Q: The target is a nucleotidyltransferase domain-containing protein from Mesorhizobium sp.

Target sequence: MKSRSLLQAAGVFEMIFACRVAGICSDWYVFGSVARGAQLPSDIDILCIVQKPGDVSAVYRASEVHLLRAPIHLRILSVENEASLNFIKRCSAVPLL

Starting nanobody, numbered sequentially along the chain: QVQLQESGGGLVQAGGSLRLSCAASGTIFRLSAMGWYRQAPGKERELVAGISSSGITYYADSVKSRFTISRDNAKNTVYLQMNSLKPEDTAVYYCAAYLRRGTATRYWGQGTQVTVSS

Here is the predicted structure of the unmutated complex.
Amino acid sequence: MKSRSLLQAAGVFEMIFACRVAGICSDWYVFGSVARGAQLPSDIDILCIVQKPGDVSAVYRASEVHLLRAPIHLRILSVENEASLNFIKRCSAVPLL
Amino acid sequence: QVQLQESGGGLVQAGGSLRLSCAASGTIFRLSAMGWYRQAPGKERELVAGISSSGITYYADSVKSRFTISRDNAKNTVYLQMNSLKPEDTAVYYCAAYLRRGTATRYWGQGTQVTVSS
Repeated sequence: MKSRSLLQAAGVFEMIFACRVAGICSDWYVFGSVARGAQLPSDIDILCIVQKPGDVSAVYRASEVHLLRAPIHLRILSVENEASLNFIKRCSAVPLL
Repeated sequence: QVQLQESGGGLVQAGGSLRLSCAASGTIFRLSAMGWYRQAPGKERELVAGISSSGITYYADSVKSRFTISRDNAKNTVYLQMNSLKPEDTAVYYCAAYLRRGTATRYWGQGTQVTVSS
């Protein structure tokens, strides 16, 4: 995927690292036009799946300053919400690990 | 709905210091992440420093250890202390507020010129 350098320049991996340092159990994906290989996207669509529903606000707090770097559209779901919504499959989301 | 006014720019010799201030009007300042961006002629605007609504900071590598961002929620003001200034720091500096509620919205100030002479 050629979008890795775009995501690195936008600070996405720094955002993910900040959440993990904060102790938040989470899995991360890209979706939308960047996942489809867009070179000049207007937005970067990122999905975060948290193990504990209470961690949704914790992800927001840890990620908020990193959202200043680029037009990141961050969607945060719990594992339970994802099991119900099947968002990963529906949106063809790609793991960032 | 949010109005931002920068101040504190000017001409300074290399090695000097300046403190930029950004006063925010409106009631949502405490919910906002705040950033200082700069734009030199012919270059893209870049984030220099950011501070979250809870006080977590970010700095671009080019300014780490030299610049300090802070916020005073009682005064609805964000500051950028710029030390050890270099000619490469010459730019128009913009304050911005980012509110992630409903439609994520970014509000910009008008900018303040910082010129660092050698």

A: The structures and effects discussed here are a structural model's predictions, plausible but never measured.

Q: Might the Tyr98Lys mutant be expected to bind the target more poorly?

A: No, it should bind better, and it becomes the running best. In CDR3, Tyr98 rests against the target's Leu67 and Leu68. Lysine keeps only the Leu67 contact, but the binder's Ala33 gains a backbone hydrogen bond to target Glu64. A slim, flexible side chain may let the surfaces settle together more easily than a ring does.

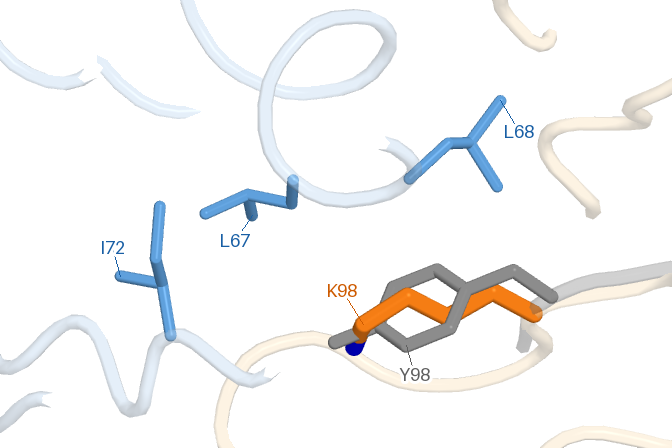
Tyr98Lys beside target Leu67, Leu68 and Ile72, with the old side chain gray, the new one orange and target residues blue. The close-ups each come from a single predicted structure, whose polar contacts are dashed; a bond that most other predictions lack is treated as absent in the text.

Q: Is Ala33Gln expected to increase the binder's affinity?

A: No, a large decrease is expected. Ala33, in CDR1, sits against the target's Glu64 and Leu68. With glutamine there, the model finds no reliable way to place the binder, which suggests there is little room beyond a methyl group.

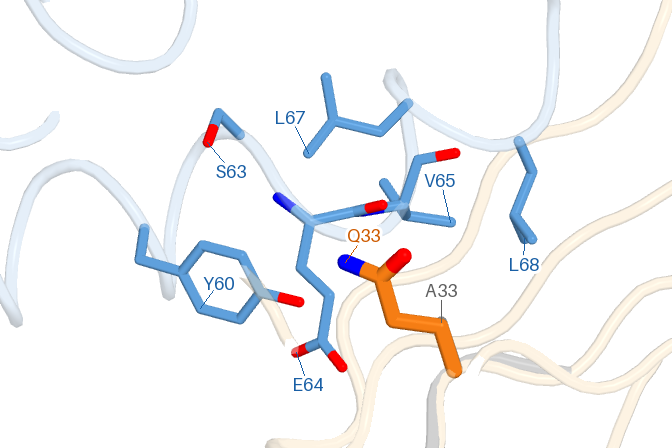
Ala33Gln laid onto the earlier pose, near target Glu64, Leu67 and Leu68.

Q: Is predicted binding diminished in the Ser53Asn mutant?

A: Yes, it is diminished. Ser53, in CDR2, hydrogen-bonds to target Glu64 through both backbone and side chain. Asparagine keeps only the backbone bond, and a new one from the binder's Gly102 to target His73 does not compensate. A short hydroxyl side chain seems better placed to meet the glutamate.

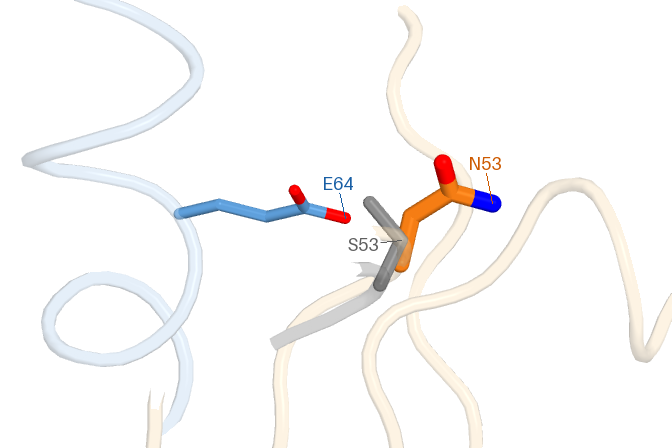
Ser53Asn beside target Glu64.

Q: Does Ser52Arg impair binding in the model?

A: Yes, severely. Ser52, also in CDR2, lies against target Glu64. Arginine might seem a natural partner for that acid, but no dependable pose emerges. Its bulk probably cannot fit so close to the target's helix.

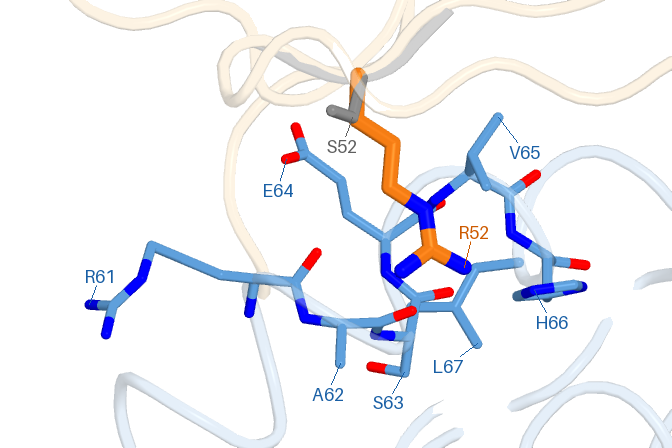
Ser52Arg laid onto the earlier pose, near target Arg61, Glu64 and Val65.

Q: How would Ile51Leu, Ser52Leu and Tyr58Trp together change predicted engagement?

A: They weaken it greatly. In CDR2, residue 51 loses its faint contact with the target, while Leu52 still meets target Glu64. Trp58 covers the target's Val65 and Arg69 as tyrosine does, but without the hydrogen bond to Arg69. The binder's Ala104 reaches target Asp43, yet its Ala33 loses hold of Glu64. Added bulk may displace the binder, though no single change can be blamed.

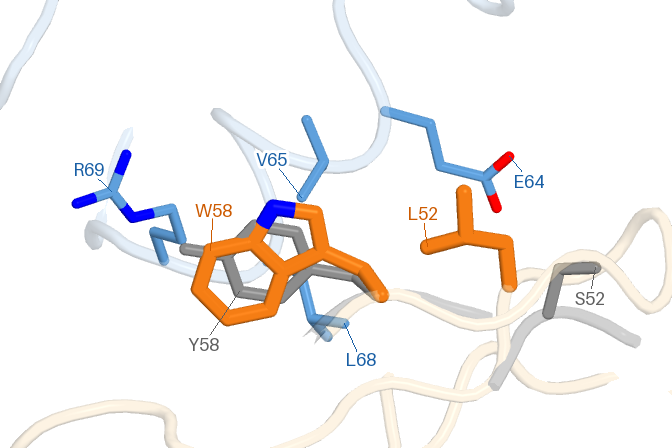
Tyr58Trp and Ser52Leu, with the old binder laid onto the new pose, near target Glu64, Val65, Leu68 and Arg69.

Q: Might a mutant with Thr57Ile, Arg100Val and Arg101Leu be expected to bind more poorly?

A: Yes, poorer binding is expected. Residue 57, in CDR2, only grazes target Val65 either way. In CDR3, Val100 trades a faint touch on target Tyr60 for contact with Glu64, and Leu101 stays against Tyr60 but lacks Arg101's backbone hydrogen bond to it. The binder's Arg106 also loses its bond to the backbone of target Leu67. The added hydrophobic surface apparently fails to repay these losses.

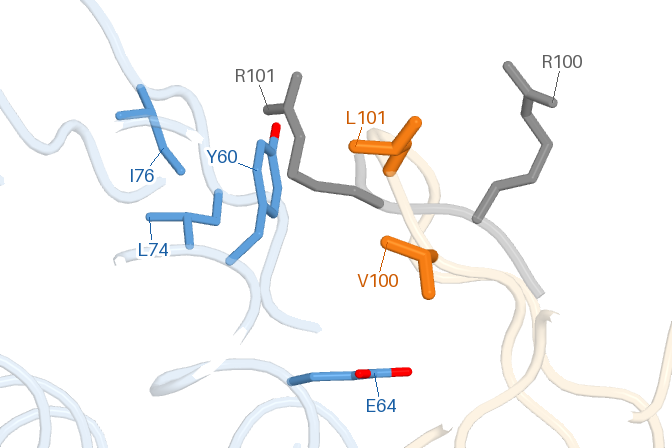
Arg101Leu and Arg100Val near target Tyr60, Glu64, Leu74 and Ile76.

Q: Are Ser53Thr, Arg101Gly and Gly102Arg together expected to increase affinity?

A: No, little change is expected, so the running best stays. Thr53 preserves serine's hydrogen bonding to target Glu64 and adds packing. Gly101 keeps the backbone bond to target Tyr60 but no longer leans on it. Arg102 gains contact with target Arg75, bringing like charges together, and the binder's Ala33 loses its bond to Glu64. Gains and losses may cancel.

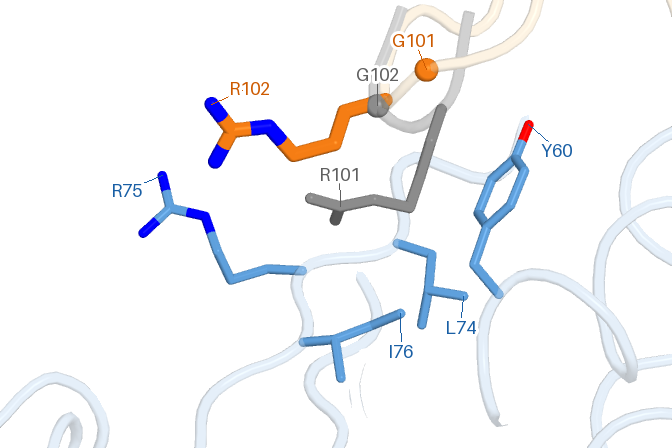
Gly102Arg and Arg101Gly near target Tyr60, Leu74 and Arg75.

Q: Is predicted binding diminished with Met34Leu?

A: No, it is about the same, and the change is not kept. Either side chain leaves this CDR1 residue with only marginal contact to target Leu68.

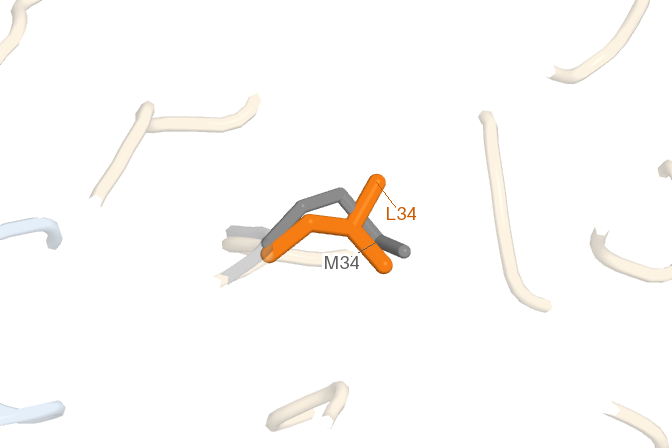
Met34Leu, with no target residue close enough to be drawn.

Q: Do Gly35Leu, Ser52Glu and Ile56Trp impair modelled binding?

A: Yes, greatly, and the model cannot settle on a pose. In the running best, Gly35 of CDR1 is just within reach of target Leu68, Ser52 meets Glu64, and Ile56 of CDR2 brushes Arg61 and Val65. Every replacement is larger, and Glu52 would put one acid beside another. Crowding or repulsion could be responsible.

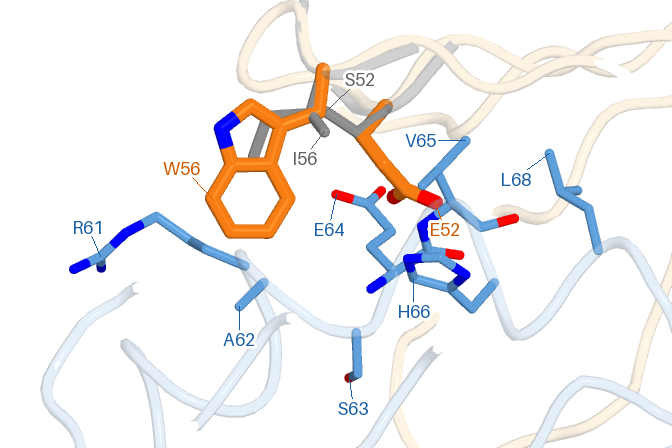
Ile56Trp and Ser52Glu laid onto the earlier pose, near target Arg61, Glu64 and Val65.

Q: How would Tyr58Asp with Arg101Met change predicted engagement?

A: The pair weakens it. Asp58 still touches target Val65 and forms a salt bridge with Arg69, replacing tyrosine's packing and hydrogen bond there. Met101 lies against the target's Tyr60 and Leu67, but loses the backbone bond to Tyr60. That loss, or the cost of stripping water from aspartate, may outweigh the salt bridge.

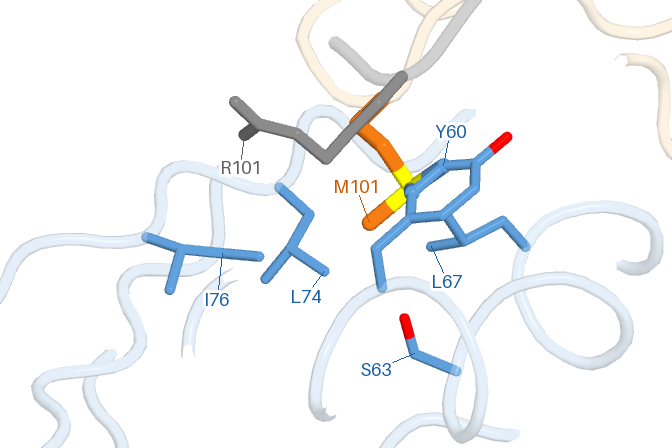
Arg101Met near target Tyr60, Leu67 and Leu74.

Q: Might the Met34Tyr, Tyr58Leu mutant be expected to bind more poorly?

A: No, it should bind better, and both changes join the running best. Residue 34 remains barely in contact with target Leu68. Leu58 gives up target Arg69 and settles against Val65 and His66, a plausible home for a compact hydrophobic side chain. However, the binder loses hydrogen bonds from Ala33 to target Glu64 and from Arg106 to the backbone of target Leu67 and Ala70, so the contacts do not readily explain the gain.

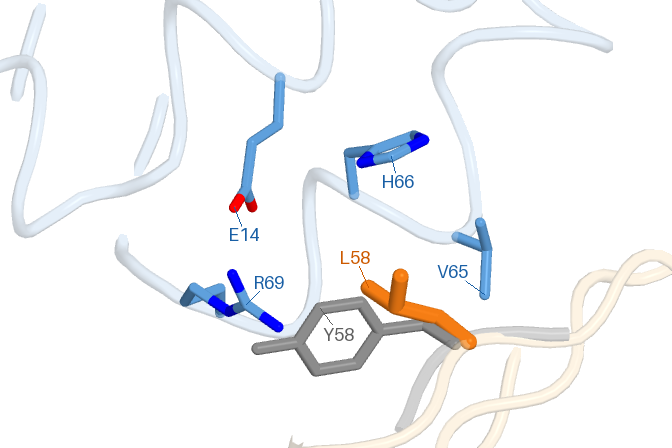
Tyr58Leu near target Val65, His66 and Arg69.

Q: Are Ile51Val, Arg101Gly and Arg106His expected to increase affinity?

A: Yes, an increase is expected, making this the running best. Val51 stays peripheral. Arg101 has no consistent contact by this stage, and glycine only skims the target's Tyr60 and Leu74. His106, in CDR3, preserves arginine's hydrogen bond to the backbone of target Leu68.

The gains appear nearby: the binder's Lys98 bonds to the backbone of target Leu67, its Gly102 pairs backbone to backbone with target Leu74, and its Ala104 meets target Asp43. A less bulky, more flexible CDR3 may fit more closely, though the credit belongs to the set.

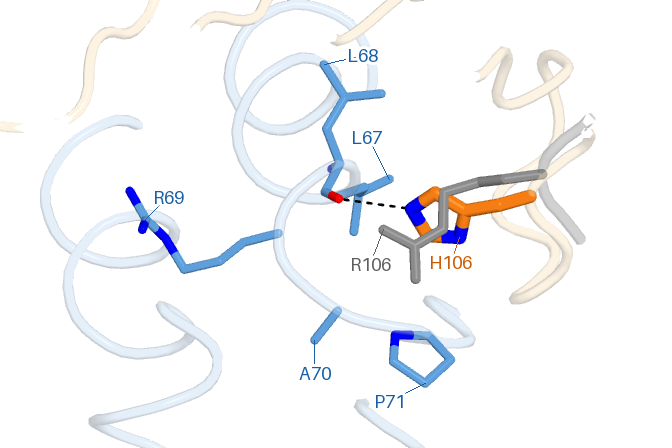
Arg106His near target Leu67, Leu68, Ala70 and Pro71.

Q: Is predicted binding diminished with Gly101Phe and His106Phe?

A: Yes, it is diminished. Phe101 hardly reaches target Tyr60. Phe106 lies against the target's Leu68, Ala70 and Pro71, but its ring cannot make histidine's hydrogen bond. The bonds from the binder's Lys98 and Gly102 to target Leu67 and Leu74 also disappear. Hydrophobic contact seems a poor substitute for this polar network.

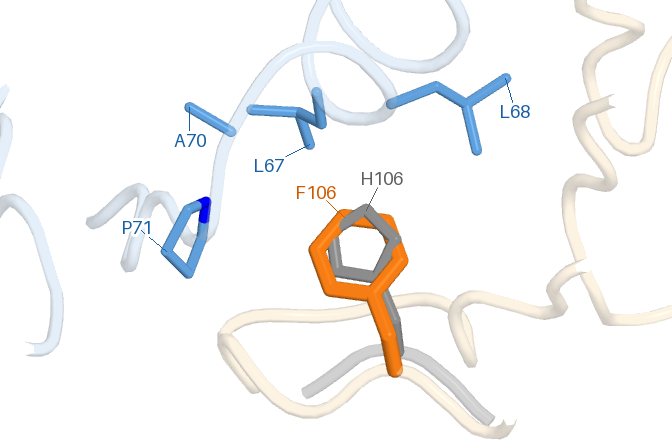
His106Phe near target Leu67, Leu68, Ala70 and Pro71.

Q: Do Ile56Glu, Leu58Trp and Gly102Trp impair binding in the model?

A: Yes, severely. Glu56 stays at the fringe, near target Arg61. Trp58 extends beyond target Val65 to Arg69 and Glu14, hydrogen-bonding to the latter. But Trp102 loses glycine's backbone pairing with target Leu74 and only brushes His73, while the binder's Ala104 leaves target Asp43. Disruption of CDR3 may contribute, although the changes are not tested separately.

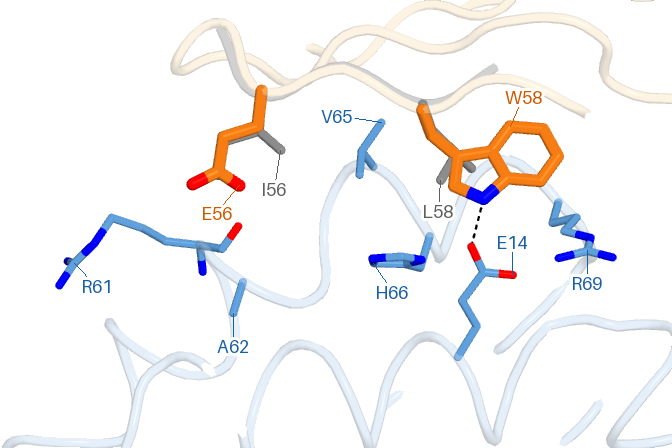
Leu58Trp and Ile56Glu near target Glu14, Arg61, Val65 and Arg69.

Q: How would Lys98Tyr change predicted engagement?

A: It weakens it greatly. In the running best, Lys98 lies along the target's Leu67 and Leu68 and hydrogen-bonds to the backbone of Leu67 and Ile72. Restoring tyrosine keeps the Leu67 packing and the Ile72 bond, but loses the rest. The binder's Gly102 and Ala104 also lose their links to target Leu74 and Asp43, suggesting that lysine helps seat the whole loop.

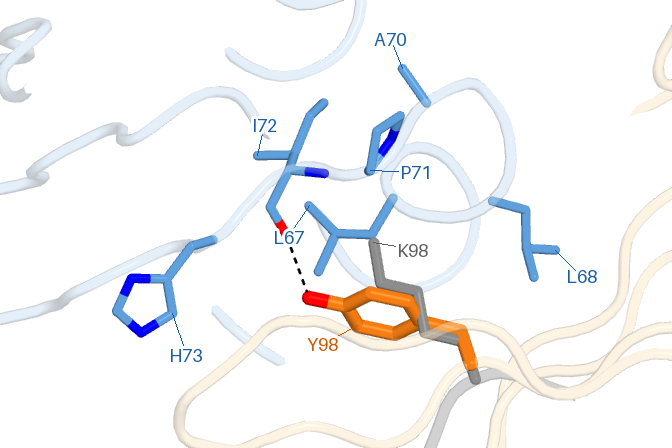
Lys98Tyr near target Leu67, Leu68 and Ile72.

Q: Might the Lys98Phe mutant be expected to bind more poorly?

A: Yes, much poorer binding is expected. Phenylalanine still contacts the target's Leu67 and Leu68, but has no donor for backbone carbonyls. The binder's His106 loses its bond to target Leu68, and its Ala104 leaves target Asp43. Lysine's advantage over both rings probably lies in combining a slender hydrocarbon stem with a charged, hydrogen-bonding tip.

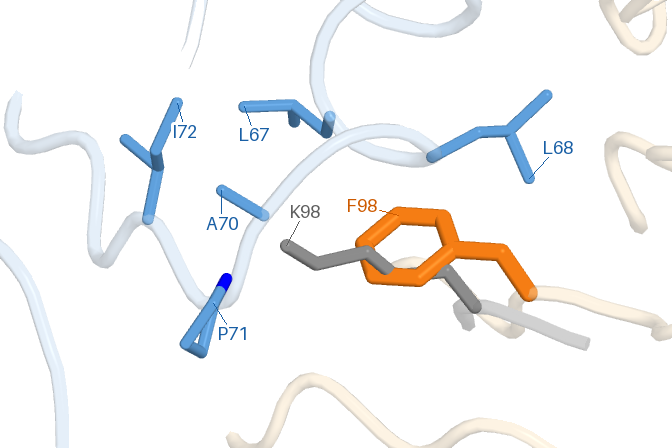
Lys98Phe near target Leu67, Leu68 and Ile72.

Q: Which design is best overall?

A: The one carrying Met34Tyr, Ile51Val, Tyr58Leu, Tyr98Lys, Arg101Gly and Arg106His. It is predicted to bind far better than the starting nanobody, and its interface is modelled with confidence.

Final sequence: QVQLQESGGGLVQAGGSLRLSCAASGTIFRLSAYGWYRQAPGKERELVAGVSSSGITLYADSVKSRFTISRDNAKNTVYLQMNSLKPEDTAVYYCAAKLRGGTATHYWGQGTQVTVSS

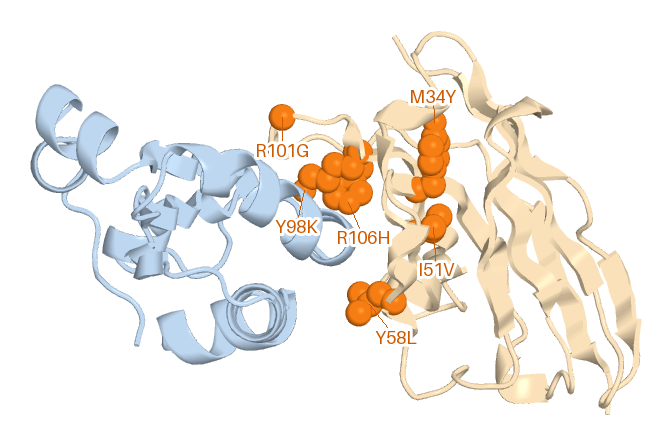
The final complex, with the target pale blue, the binder pale orange and side chains that differ from the start as orange spheres.

Q: What does this target want from a binder?

A: The predictions favor a close fit along the target's helix from Glu64 to Arg69. On the binder, that means small residues at 33 and 52, a short hydroxyl side chain at 53 for target Glu64, and framework Tyr37 and Leu47 against target Leu68. Leucine at 58 appears to suit target Val65, though it arrives paired with another change.

Beyond the helix, they favor hydrogen bonds to the target's exposed backbone. Lys98 is the best-supported choice, reaching target Leu67 and Ile72. A donor such as histidine at 106 serves target Leu68, and glycines at 101 and 102 accompany backbone pairing with target Leu74.

They disfavor bulk at binder positions 33 and 52, asparagine at 53 and aromatic rings at 98. Mutants with tryptophan at 58 or large hydrophobic residues at 101 also fare poorly, though always alongside other changes.